# Editing a nanobody against rice phosphopantothenate–cysteine ligase 2

The starting design is a nanobody with no dependable predicted position on its target, phosphopantothenate–cysteine ligase 2 from Oryza sativa subsp. japonica. Nothing here comes from an assay: all structures and effects on binding are computed.

Target sequence: MAADPTTGGGEAESFFRAAPPLRDQDRVAGDLADFVARHSGSGGGGRLAGVVCVTSGGTTVPLEQRCVRYIDNFSSGQRGAASTEYFLKAGYAVIFIYRRGSKQPYCRFLPEDSFLDLFELGEESDIQVPESHAAVVKTAIRNYRKAIDEGLLLKLPFTTIFEYLQLLQMVGTAMNCLGRQGMFYLAAAVSDFYVPWESMAKHKIESASGPLNMQLNQVPKMLFILRKQWAPSAFCVSFKLETDPDILLQKAEAALRKYGMNVVVANELANYKDVVVMVTSNGRTTVRRPSKEDDVEEQLIDLLVEMHSEHIMQLNQDVHKLT

Starting binder: EVQLVESGGGVVQPGGSLRLSCAASGFTFSTYALYWYRQAAGIERELIASIYRGGSTNYVDSVKGRFTISRDNSENTMYLQMNSLRAEDTGLYYCATPYWLSGKYEYYWGQGTLVTVSS

A model of the two together, with the target as the first chain:
């Protein structure tokens, strides 16, 4: 049965009504309002290329209200973090919705388990970065500080499916005033099912009670709501990952039409770091990194920026209207 | 309930000055960005100045150097000092703030205050 936009809206409303409150919601709303306002003006000759919301990492589904255990849709966050770096290089402002503990922009080279390897004690007990890392660390610090200090990067953390969807709703509705200058780059691995908050056990579930039975509800199809209600003029990019290459492109083309996406980036699990296929209404474009030392995201972002620029040019009237 | 009330508009000659005020209530003023928009006859509203909660500001090129936006968090009031006014500055001036309400971002607008620059 095909999804009904009205039914999807009703399920989304029910999901948010039943979700636990977002921690720090007022601070997040203020930071988001500041960020969007800073970048909503079309200024003269120094125009910002656009504003993009990048989602990154994977959601968890808590099994208990005081969560000891959860179901994890794992993603390292590599794609989102790398893509954010290239969007910033291309002159975008970025809202980065990310899983706590996932890869971060400009920090992808950092050792996960050996953080102290980046430092050593010099003479007189000065803290130093070894020469072998100095150039890379210096470049990372400069780029990161520029992005934060110039107000070009806003980072919004999540862990649970509830936090993720609440943040996406806030960002989606806030970015509506940007019209066609807004982009969504939805690279996060989002859970398909969740345990309703009110149905959860409040404390750790005891294993001695025998088999655990619980009902999982489907997560509302938020891509549909984003495209139809929250930010209908935005340029929207989603991702499709499959193990079977024969079905991958068919599913990507179906998602393009079903959700009204501008681009669906098709990934095969075996080689997703090496090659992706961009699926649009105009056809398919294969993007392949030149070597294992390059990021496939560099060319992917370049092409998305070009497509987004064309999207803006088709009807730029709404961006200049008072929002 | 959120309310924004503009005042200070009037008739002024080219080269003159006006100071607009926007009194706000119904929300935590100090945590939100605030905006001035203007609307000339037959034209869409345009954002002309922004002030963020940390006090930093942004202006469109047509008003840079002539207009100064400021806020007084203790009085819940935003101001727009307009100097060296030109005929093209004539229009309705609105203050605005985005606000999170019932799961949605809304823009609250004042009623507007009229500025007329004429010789």
């Amino acid at each position: 049965m095909a999804a009904d936009p009205t039914t999807g809206g009703g399920e989304a409303e029910s999901f948010f009504r039943a979700a636990p409150p977002l921690r720090d919601q007022d601070r997040v709303a203020g930071d988001l309002a500041d960020f969007v306002a800073r970048h909503s003006g079309s200024g003269g000759g120094g125009r910002l290329a656009g504003v993009v919301c990048v989602t990154s990492g994977g959601t968890t589904v808590p099994l208990e209200q005081r969560c000891v255990r959860y179901i994890d849709n794992f993603s390292s966050g590599q794609r989102g973090a790398a893509s954010t770096e290239y969007f910033l290089k291309a002159g975008y402002a970025v809202i980065f919705i990310y899983r706590r503990g996932s890869k971060q922009p400009y920090c992808r080279f950092l050792p996960e388990d050996s953080f102290l390897d980046l430092f050593e004690l010099g003479e007189e007990s000065d803290i130093q970065v070894p020469e072998s890392h100095a150039a890379v660390v210096k470049t990372a610090i400069r780029n990161y500080r520029k992005a934060i200090d110039e107000g070009l990067l806003l980072k919004l953390p999540f862990t649970t499916i509830f936090e993720y969807l609440q943040l996406l709703q806030m960002v989606g509705t806030a970015m509506n005033c940007l019209g066609r200058q807004g982009m969504f780059y939805l690279a996060a691995a989002v859970s398909d099912f969740y345990v309703p908050w009110e149905s959860m056990a409040k404390h750790k579930i005891e294993s001695a009670s025998g088999p655990l039975n619980m009902q999982l509800n489907q997560v509302p199809k938020m891509l549909f709501i984003l495209r139809k209600q929250w930010a209908p003029s935005a340029f929207c990019v989603s991702f499709k990952l499959e193990t079977d290459p024969d079905i991958l492109l068919q599913k990507a083309e179906a998602a393009l039409r079903k959700y009204g996406m501008n681009v669906v980036v098709a990934n095969e699990l075996a080689n997703y770091k090496d090659v992706v296929v961009m699926v649009t209404s105009n056809g398919r474009t294969t993007v392949r990194r030149p070597s294992k030392e390059d990021d496939v995201e560099e060319q992917l972002i370049d092409l998305l920026v070009e497509m987004h620029s064309e999207h803006i040019m088709q009807l730029n009237q709404d961006v200049h209207k008072l929002t | 309930e959120v309310q924004l009330v503009e005042s200070g508009g009037g008739v002024v000659q080219p080269g003159g000055s006006l100071r607009l005020s926007c009194a706000a209530s119904g929300f935590t003023f100090s945590t939100y960005a605030l905006y001035w928009y203007r609307q000339a006859a037959g034209i869409e509203r345009e954002l002309i100045a922004s002030i963020y909660r940390g006090g930093s500001t942004n202006y469109v090129d047509s008003v840079k150097g002539r207009f100064t936006i400021s806020r007084d968090n203790s009085e819940n009031t935003m101001y727009l000092q307009m100097n060296s006014l030109r005929a093209e500055d004539t229009g309705l001036y609105y203050c605005a703030t985005p606000y999170w309400l019932s799961g949605k971002y809304e823009y609250y607008w004042g009623q507007g205050t009229l500025v007329t620059v004429s010789s």

Residues are numbered sequentially along each chain, without an antibody numbering scheme. Each mutant is built from and compared with the working design, the best so far.

## The CDR2 and CDR3 loops

Is p.Ser102Arg + p.Tyr107Asp at least as good as the starting design? It is predicted to match it, but only by being equally poor. Adding these two charges to CDR3 yields no trustworthy placement, and neither edit is kept.

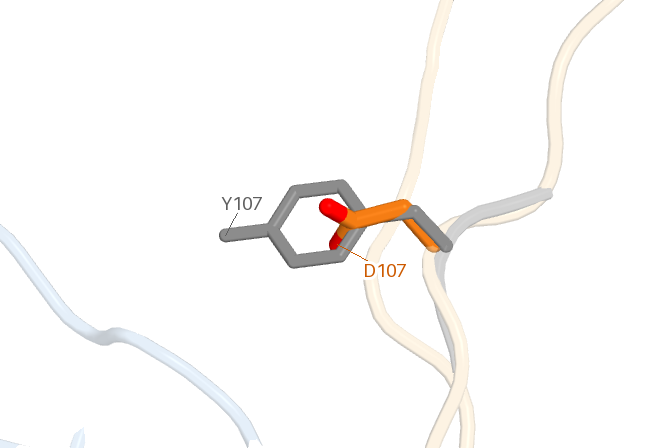
The p.Tyr107Asp site, with the old binder overlaid on the new pose, the old side chain gray and the new orange; target residues, blue elsewhere, are too distant to appear. Only one of the repeated predictions is pictured each time, with dashes for its possible hydrogen bonds; the text counts only contacts that most of the models share.

Is p.Arg53Asn + p.Trp100Val a poorer binder than the working design? No, it is predicted to be just as poor. With a charge removed from CDR2 and a large ring from CDR3, the binder still finds no clear site, so the starting design stays.

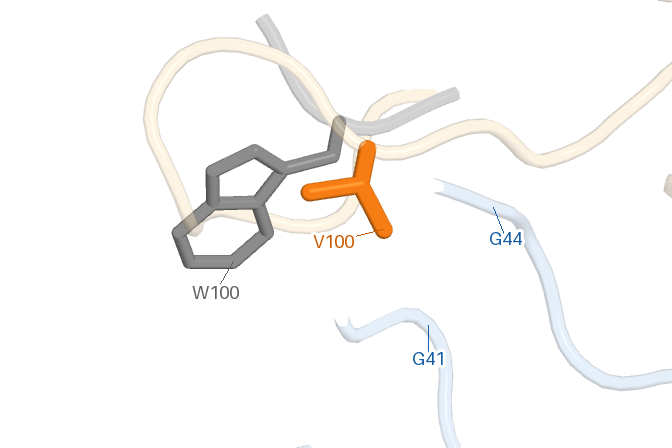
The p.Trp100Val site with target Gly41 and Gly44, the old binder overlaid on the new pose.

What binding outcome is expected of p.Ser56Asp + p.Asn58Tyr + p.Tyr107Asp? Binding is expected to be comparably poor. There are no reliable contacts to interpret, and the edits are dropped.

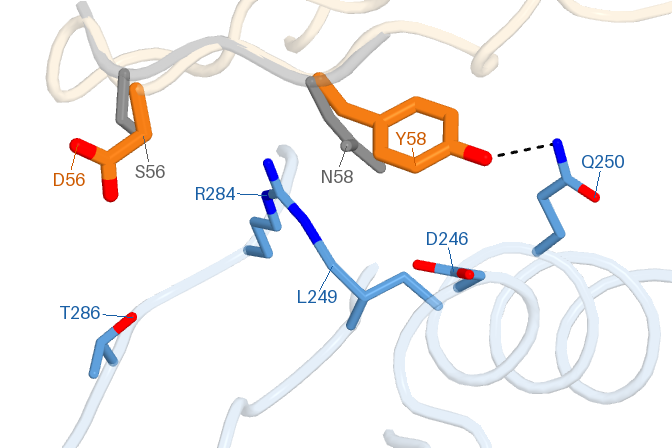
The p.Ser56Asp and p.Asn58Tyr sites with target Asp246, Leu249, Gln250 and Arg284, the old binder overlaid on the new pose.

Does p.Tyr105Trp + p.Tyr107Asp weaken or strengthen the binder's grip? It strengthens the predicted grip, and this mutant becomes the working design. The previously unplaced binder now has a defined site. Its Trp105 nestles against target Ala29, Leu32 and Ala33 in one helical stretch and Met170, Thr173 and Ala174 in another, hydrogen bonding to Thr173 and the Met170 backbone.

Tryptophan plausibly suits this largely nonpolar patch because it combines a broad ring with a hydrogen bond donor. Binder Asp107 makes no lasting contact and does not rescue the earlier mutants carrying it, although this pairing cannot separate the two edits.

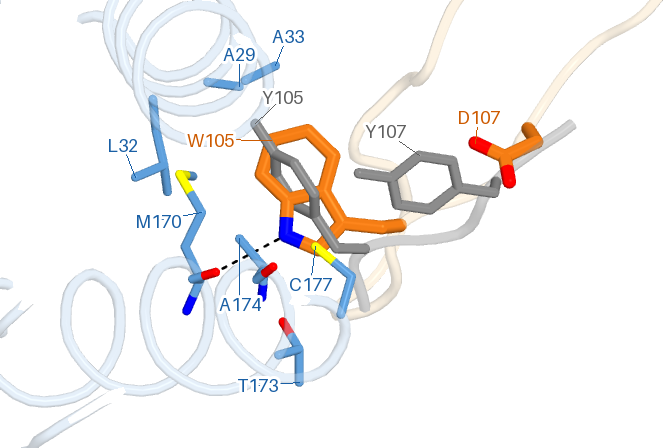
The p.Tyr105Trp and p.Tyr107Asp sites with target Ala29, Leu32, Ala33, Met170, Thr173 and Ala174.

What is the expected effect of p.Trp105Phe? It is expected to diminish binding, so Trp105 stays. The packing and hydrogen bonds across the two target helices give way to an uncertain placement. Phenylalanine is aromatic too, but it is smaller and lacks the ring NH, which suggests that size, hydrogen bonding or both matter here.

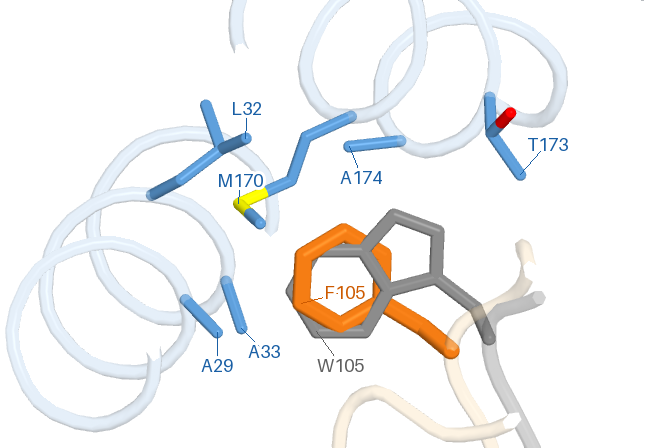
The p.Trp105Phe site with target Ala29, Leu32, Ala33, Met170, Thr173 and Ala174.

How does p.Ser56Asp + p.Lys104Glu + p.Trp105Tyr alter recognition of the target? Predicted recognition worsens, and the mutant is set aside. In the working design, binder Ser56 hydrogen bonds to target Arg38, binder Lys104 has no stable partner, and Trp105 spans the helices. The mutant has no dependable position. Losing tryptophan is a likely cause, though the added acidic residues may contribute.

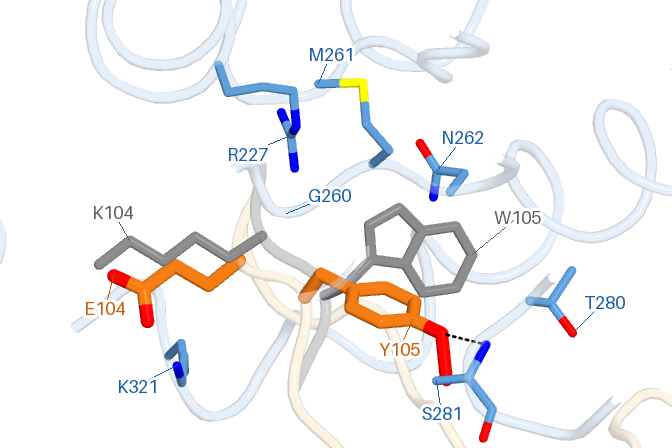
The p.Lys104Glu and p.Trp105Tyr sites with target Arg227, Met261, Asn262 and Thr280, the old binder overlaid on the new pose.

Does p.Trp105Tyr + p.Glu106Thr clear the bar set by the working design? No, its predicted binding falls short, and it is discarded. The defined placement is lost again. Binder Glu106 has no regular contact to give up, so the likelier explanation is that tyrosine cannot reproduce the fit of Trp105.

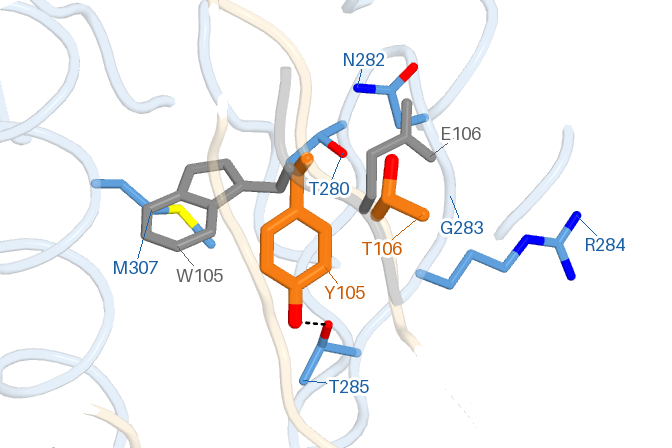
The p.Trp105Tyr and p.Glu106Thr sites with target Thr280, Asn282, Arg284 and Met307, the old binder overlaid on the new pose.

## The loops along the target helix around Asp34

Is p.Thr31Arg + p.Ala33Val + p.Leu101Lys a poorer binder than the working design? No, it is predicted to be far better, and all three edits are carried forward. In CDR1, Thr31 only grazes target Asp26 and Gly30. Its replacement, Arg31, forms a salt bridge with target Asp31 and rests against Gly30 and Arg27, despite the latter's like charge. Binder Ala33 merely brushes target Asp34, whereas the bulkier Val33 sits against both Asp34 and Ala37. Position 101 in CDR3 holds no lasting contact before or after.

Nearby, binder Thr28 and Tyr32 gain hydrogen bonds to target Asp26, while binder Trp100 loses its contact with target Ala29. Charge pairing and a closer CDR1 fit probably explain the gain, but no edit is tested alone.

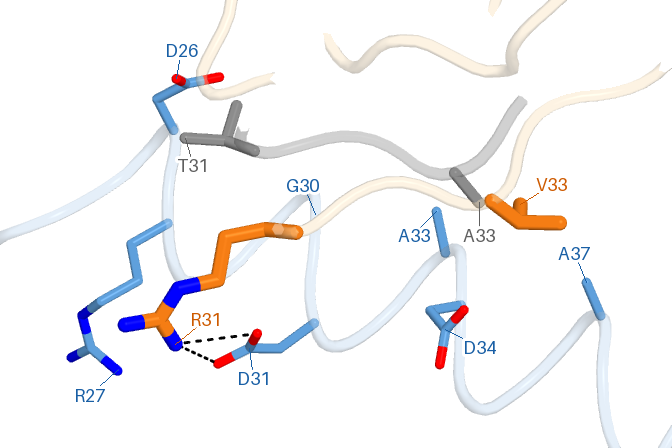
The p.Thr31Arg and p.Ala33Val sites with target Asp26, Arg27, Gly30, Asp31, Asp34 and Ala37.

How is p.Tyr52Phe + p.Asn58Lys + p.Ala96Val expected to fare? Its predicted binding is comparable, so the working design stays. In CDR2, Phe52 lies against target Asp34, Ala37 and Arg38 just as tyrosine does, suggesting that the hydroxyl is dispensable. Binder Asn58 skims target Ser42 and Gly43, while Lys58 hydrogen bonds to the backbone of target Arg38. Binder position 96 engages nothing steadily in either form. Neither the new bond nor some extra CDR1 packing brings a clear benefit.

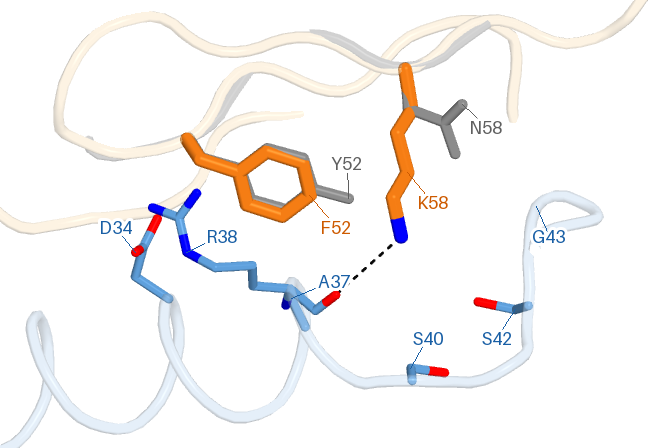
The p.Tyr52Phe and p.Asn58Lys sites with target Asp34, Ala37, Arg38, Ser40, Ser42 and Gly43.

Does p.Tyr52Phe + p.Gly55Lys + p.Asn58Lys loosen or tighten the grip? Neither: the modelled grip is essentially unchanged, and the edits are not kept. Binder Phe52 preserves the ring contacts, and Lys55, like the glycine it replaces, finds no steady partner. Lys58 reaches the backbones of target Arg38 and Ser40, and CDR1 packs a little more, but the backbone hydrogen bond from binder Arg53 to target Arg38 disappears. These shifts may offset one another.

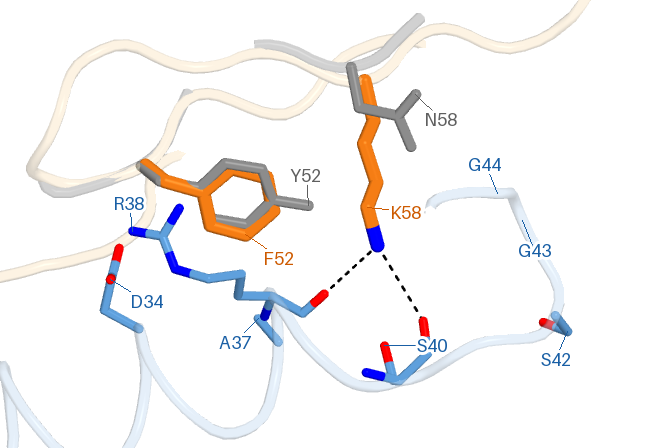
The p.Tyr52Phe and p.Asn58Lys sites with target Asp34, Ala37, Arg38, Ser40 and Ser42 through Gly44.

What effect should p.Tyr35Ile have on binding? Essentially none is expected, and the working design stands. In CDR1, Tyr35 makes glancing contact with target Ala37, which isoleucine gives up. Binder Tyr32 gains contacts with target Asp26 and Gly30, while binder Arg53 stops leaning on target Asp34. Position 35 appears peripheral.

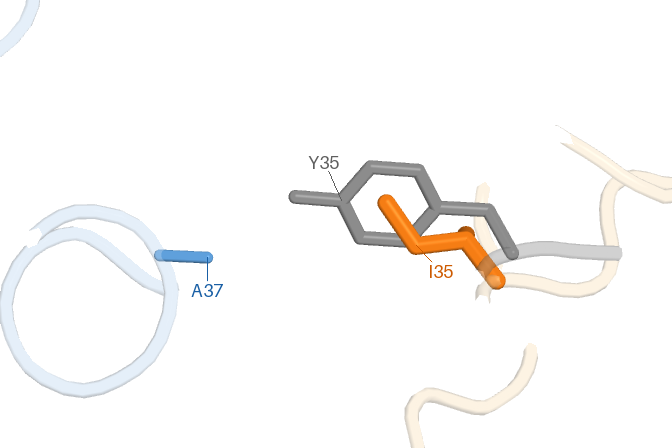
The p.Tyr35Ile site with target Ala37.

How does p.Tyr52Phe + p.Asn58Lys change recognition? Predicted recognition stays about the same, and the pair is not adopted. The binder's ring at 52 keeps its partners, and position 58 again trades light loop contact for a hydrogen bond to the target's Arg38 backbone. Binder Tyr32 also gains contacts, a reminder that added contacts need not improve a design.

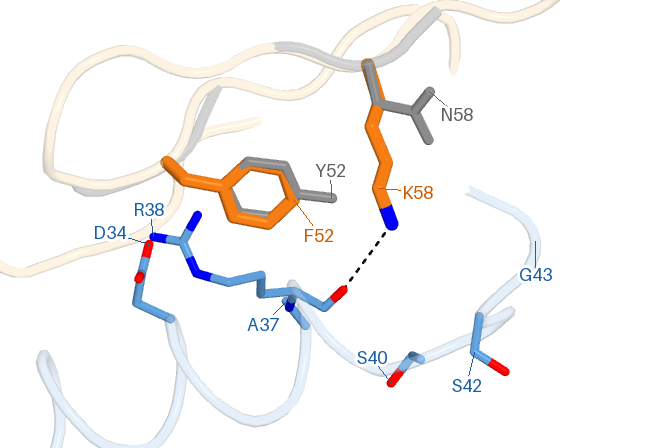
The p.Tyr52Phe and p.Asn58Lys sites beside target Asp34, Ala37, Arg38, Ser40, Ser42 and Gly43.

Does p.Gly54Asp measure up to the working design? Yes, it slightly surpasses it in predicted binding and takes its place. Glycine at this CDR2 position has no steady contact, whereas aspartate forms a salt bridge with target Arg38. The backbone of binder Arg53 loses its hydrogen bond to that same arginine, which may be why the gain is small.

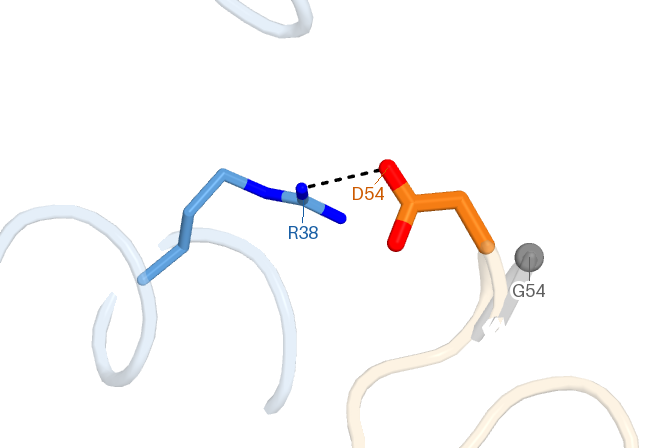
The p.Gly54Asp site with target Arg38.

## CDR3 and the patch around target Met170

Is p.Trp105Ile a poorer binder than the working design? Yes, it is predicted to be far poorer, and Trp105 is retained. Without the tryptophan's packing and hydrogen bonds, the binder has no reliable placement, even with the CDR1 and CDR2 edits present. Isoleucine is nonpolar but has neither a flat ring nor a side-chain donor, so hydrophobicity alone seems insufficient.

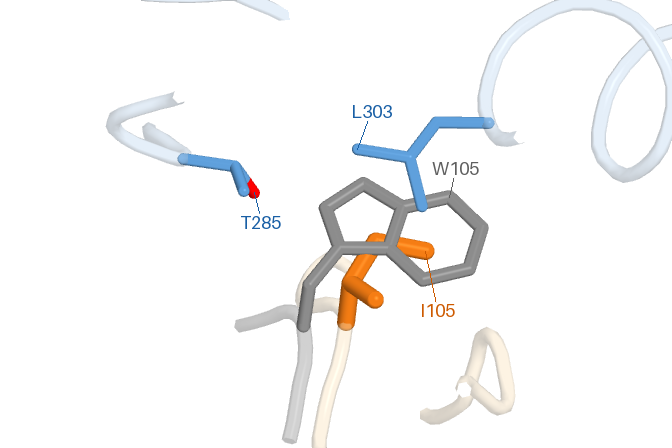
The p.Trp105Ile site with target Thr285 and Leu303, the old binder overlaid on the new pose.

## The whole interface

The best design overall carries p.Thr31Arg + p.Ala33Val + p.Gly54Asp + p.Leu101Lys + p.Tyr105Trp + p.Tyr107Asp. It is predicted to bind far better than the start, through a confidently modelled interface.

Final binder: EVQLVESGGGVVQPGGSLRLSCAASGFTFSRYVLYWYRQAAGIERELIASIYRDGSTNYVDSVKGRFTISRDNSENTMYLQMNSLRAEDTGLYYCATPYWKSGKWEDYWGQGTLVTVSS

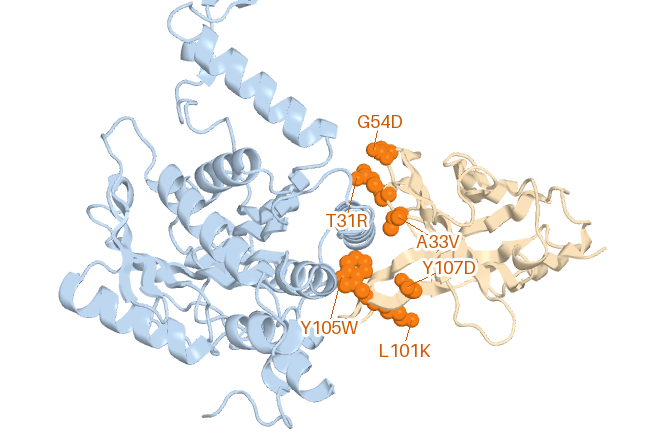
The final complex, with the target pale blue, the binder pale orange and side chains that differ from the start as orange spheres.

What does this target want from a binder? Above all, the predictions favor tryptophan at binder position 105, against the patch around target Leu32, Met170 and Thr173. Binder Pro98 adds packing on target Ala33, as does binder Trp100 on target Gln25, Gln169 and Met170.

Along the target helix, they favor complementary charges: binder Arg31 and Arg53 for target Asp31 and, modestly, binder Asp54 for target Arg38. The binder's hydroxyl-bearing Thr28 and Tyr32 hydrogen bond to target Asp26, while its valine at 33 and an aromatic ring at 52 cover target Asp34 and Ala37. Binder Lys101 and Asp107 are carried along without evidence of a benefit of their own.

The changes tried at binder positions 35, 52, 55, 58 and 96 bring no clear predicted gain. What the predictions advise against is replacing Trp105: phenylalanine and isoleucine each do worse alone, as does tyrosine alongside other edits.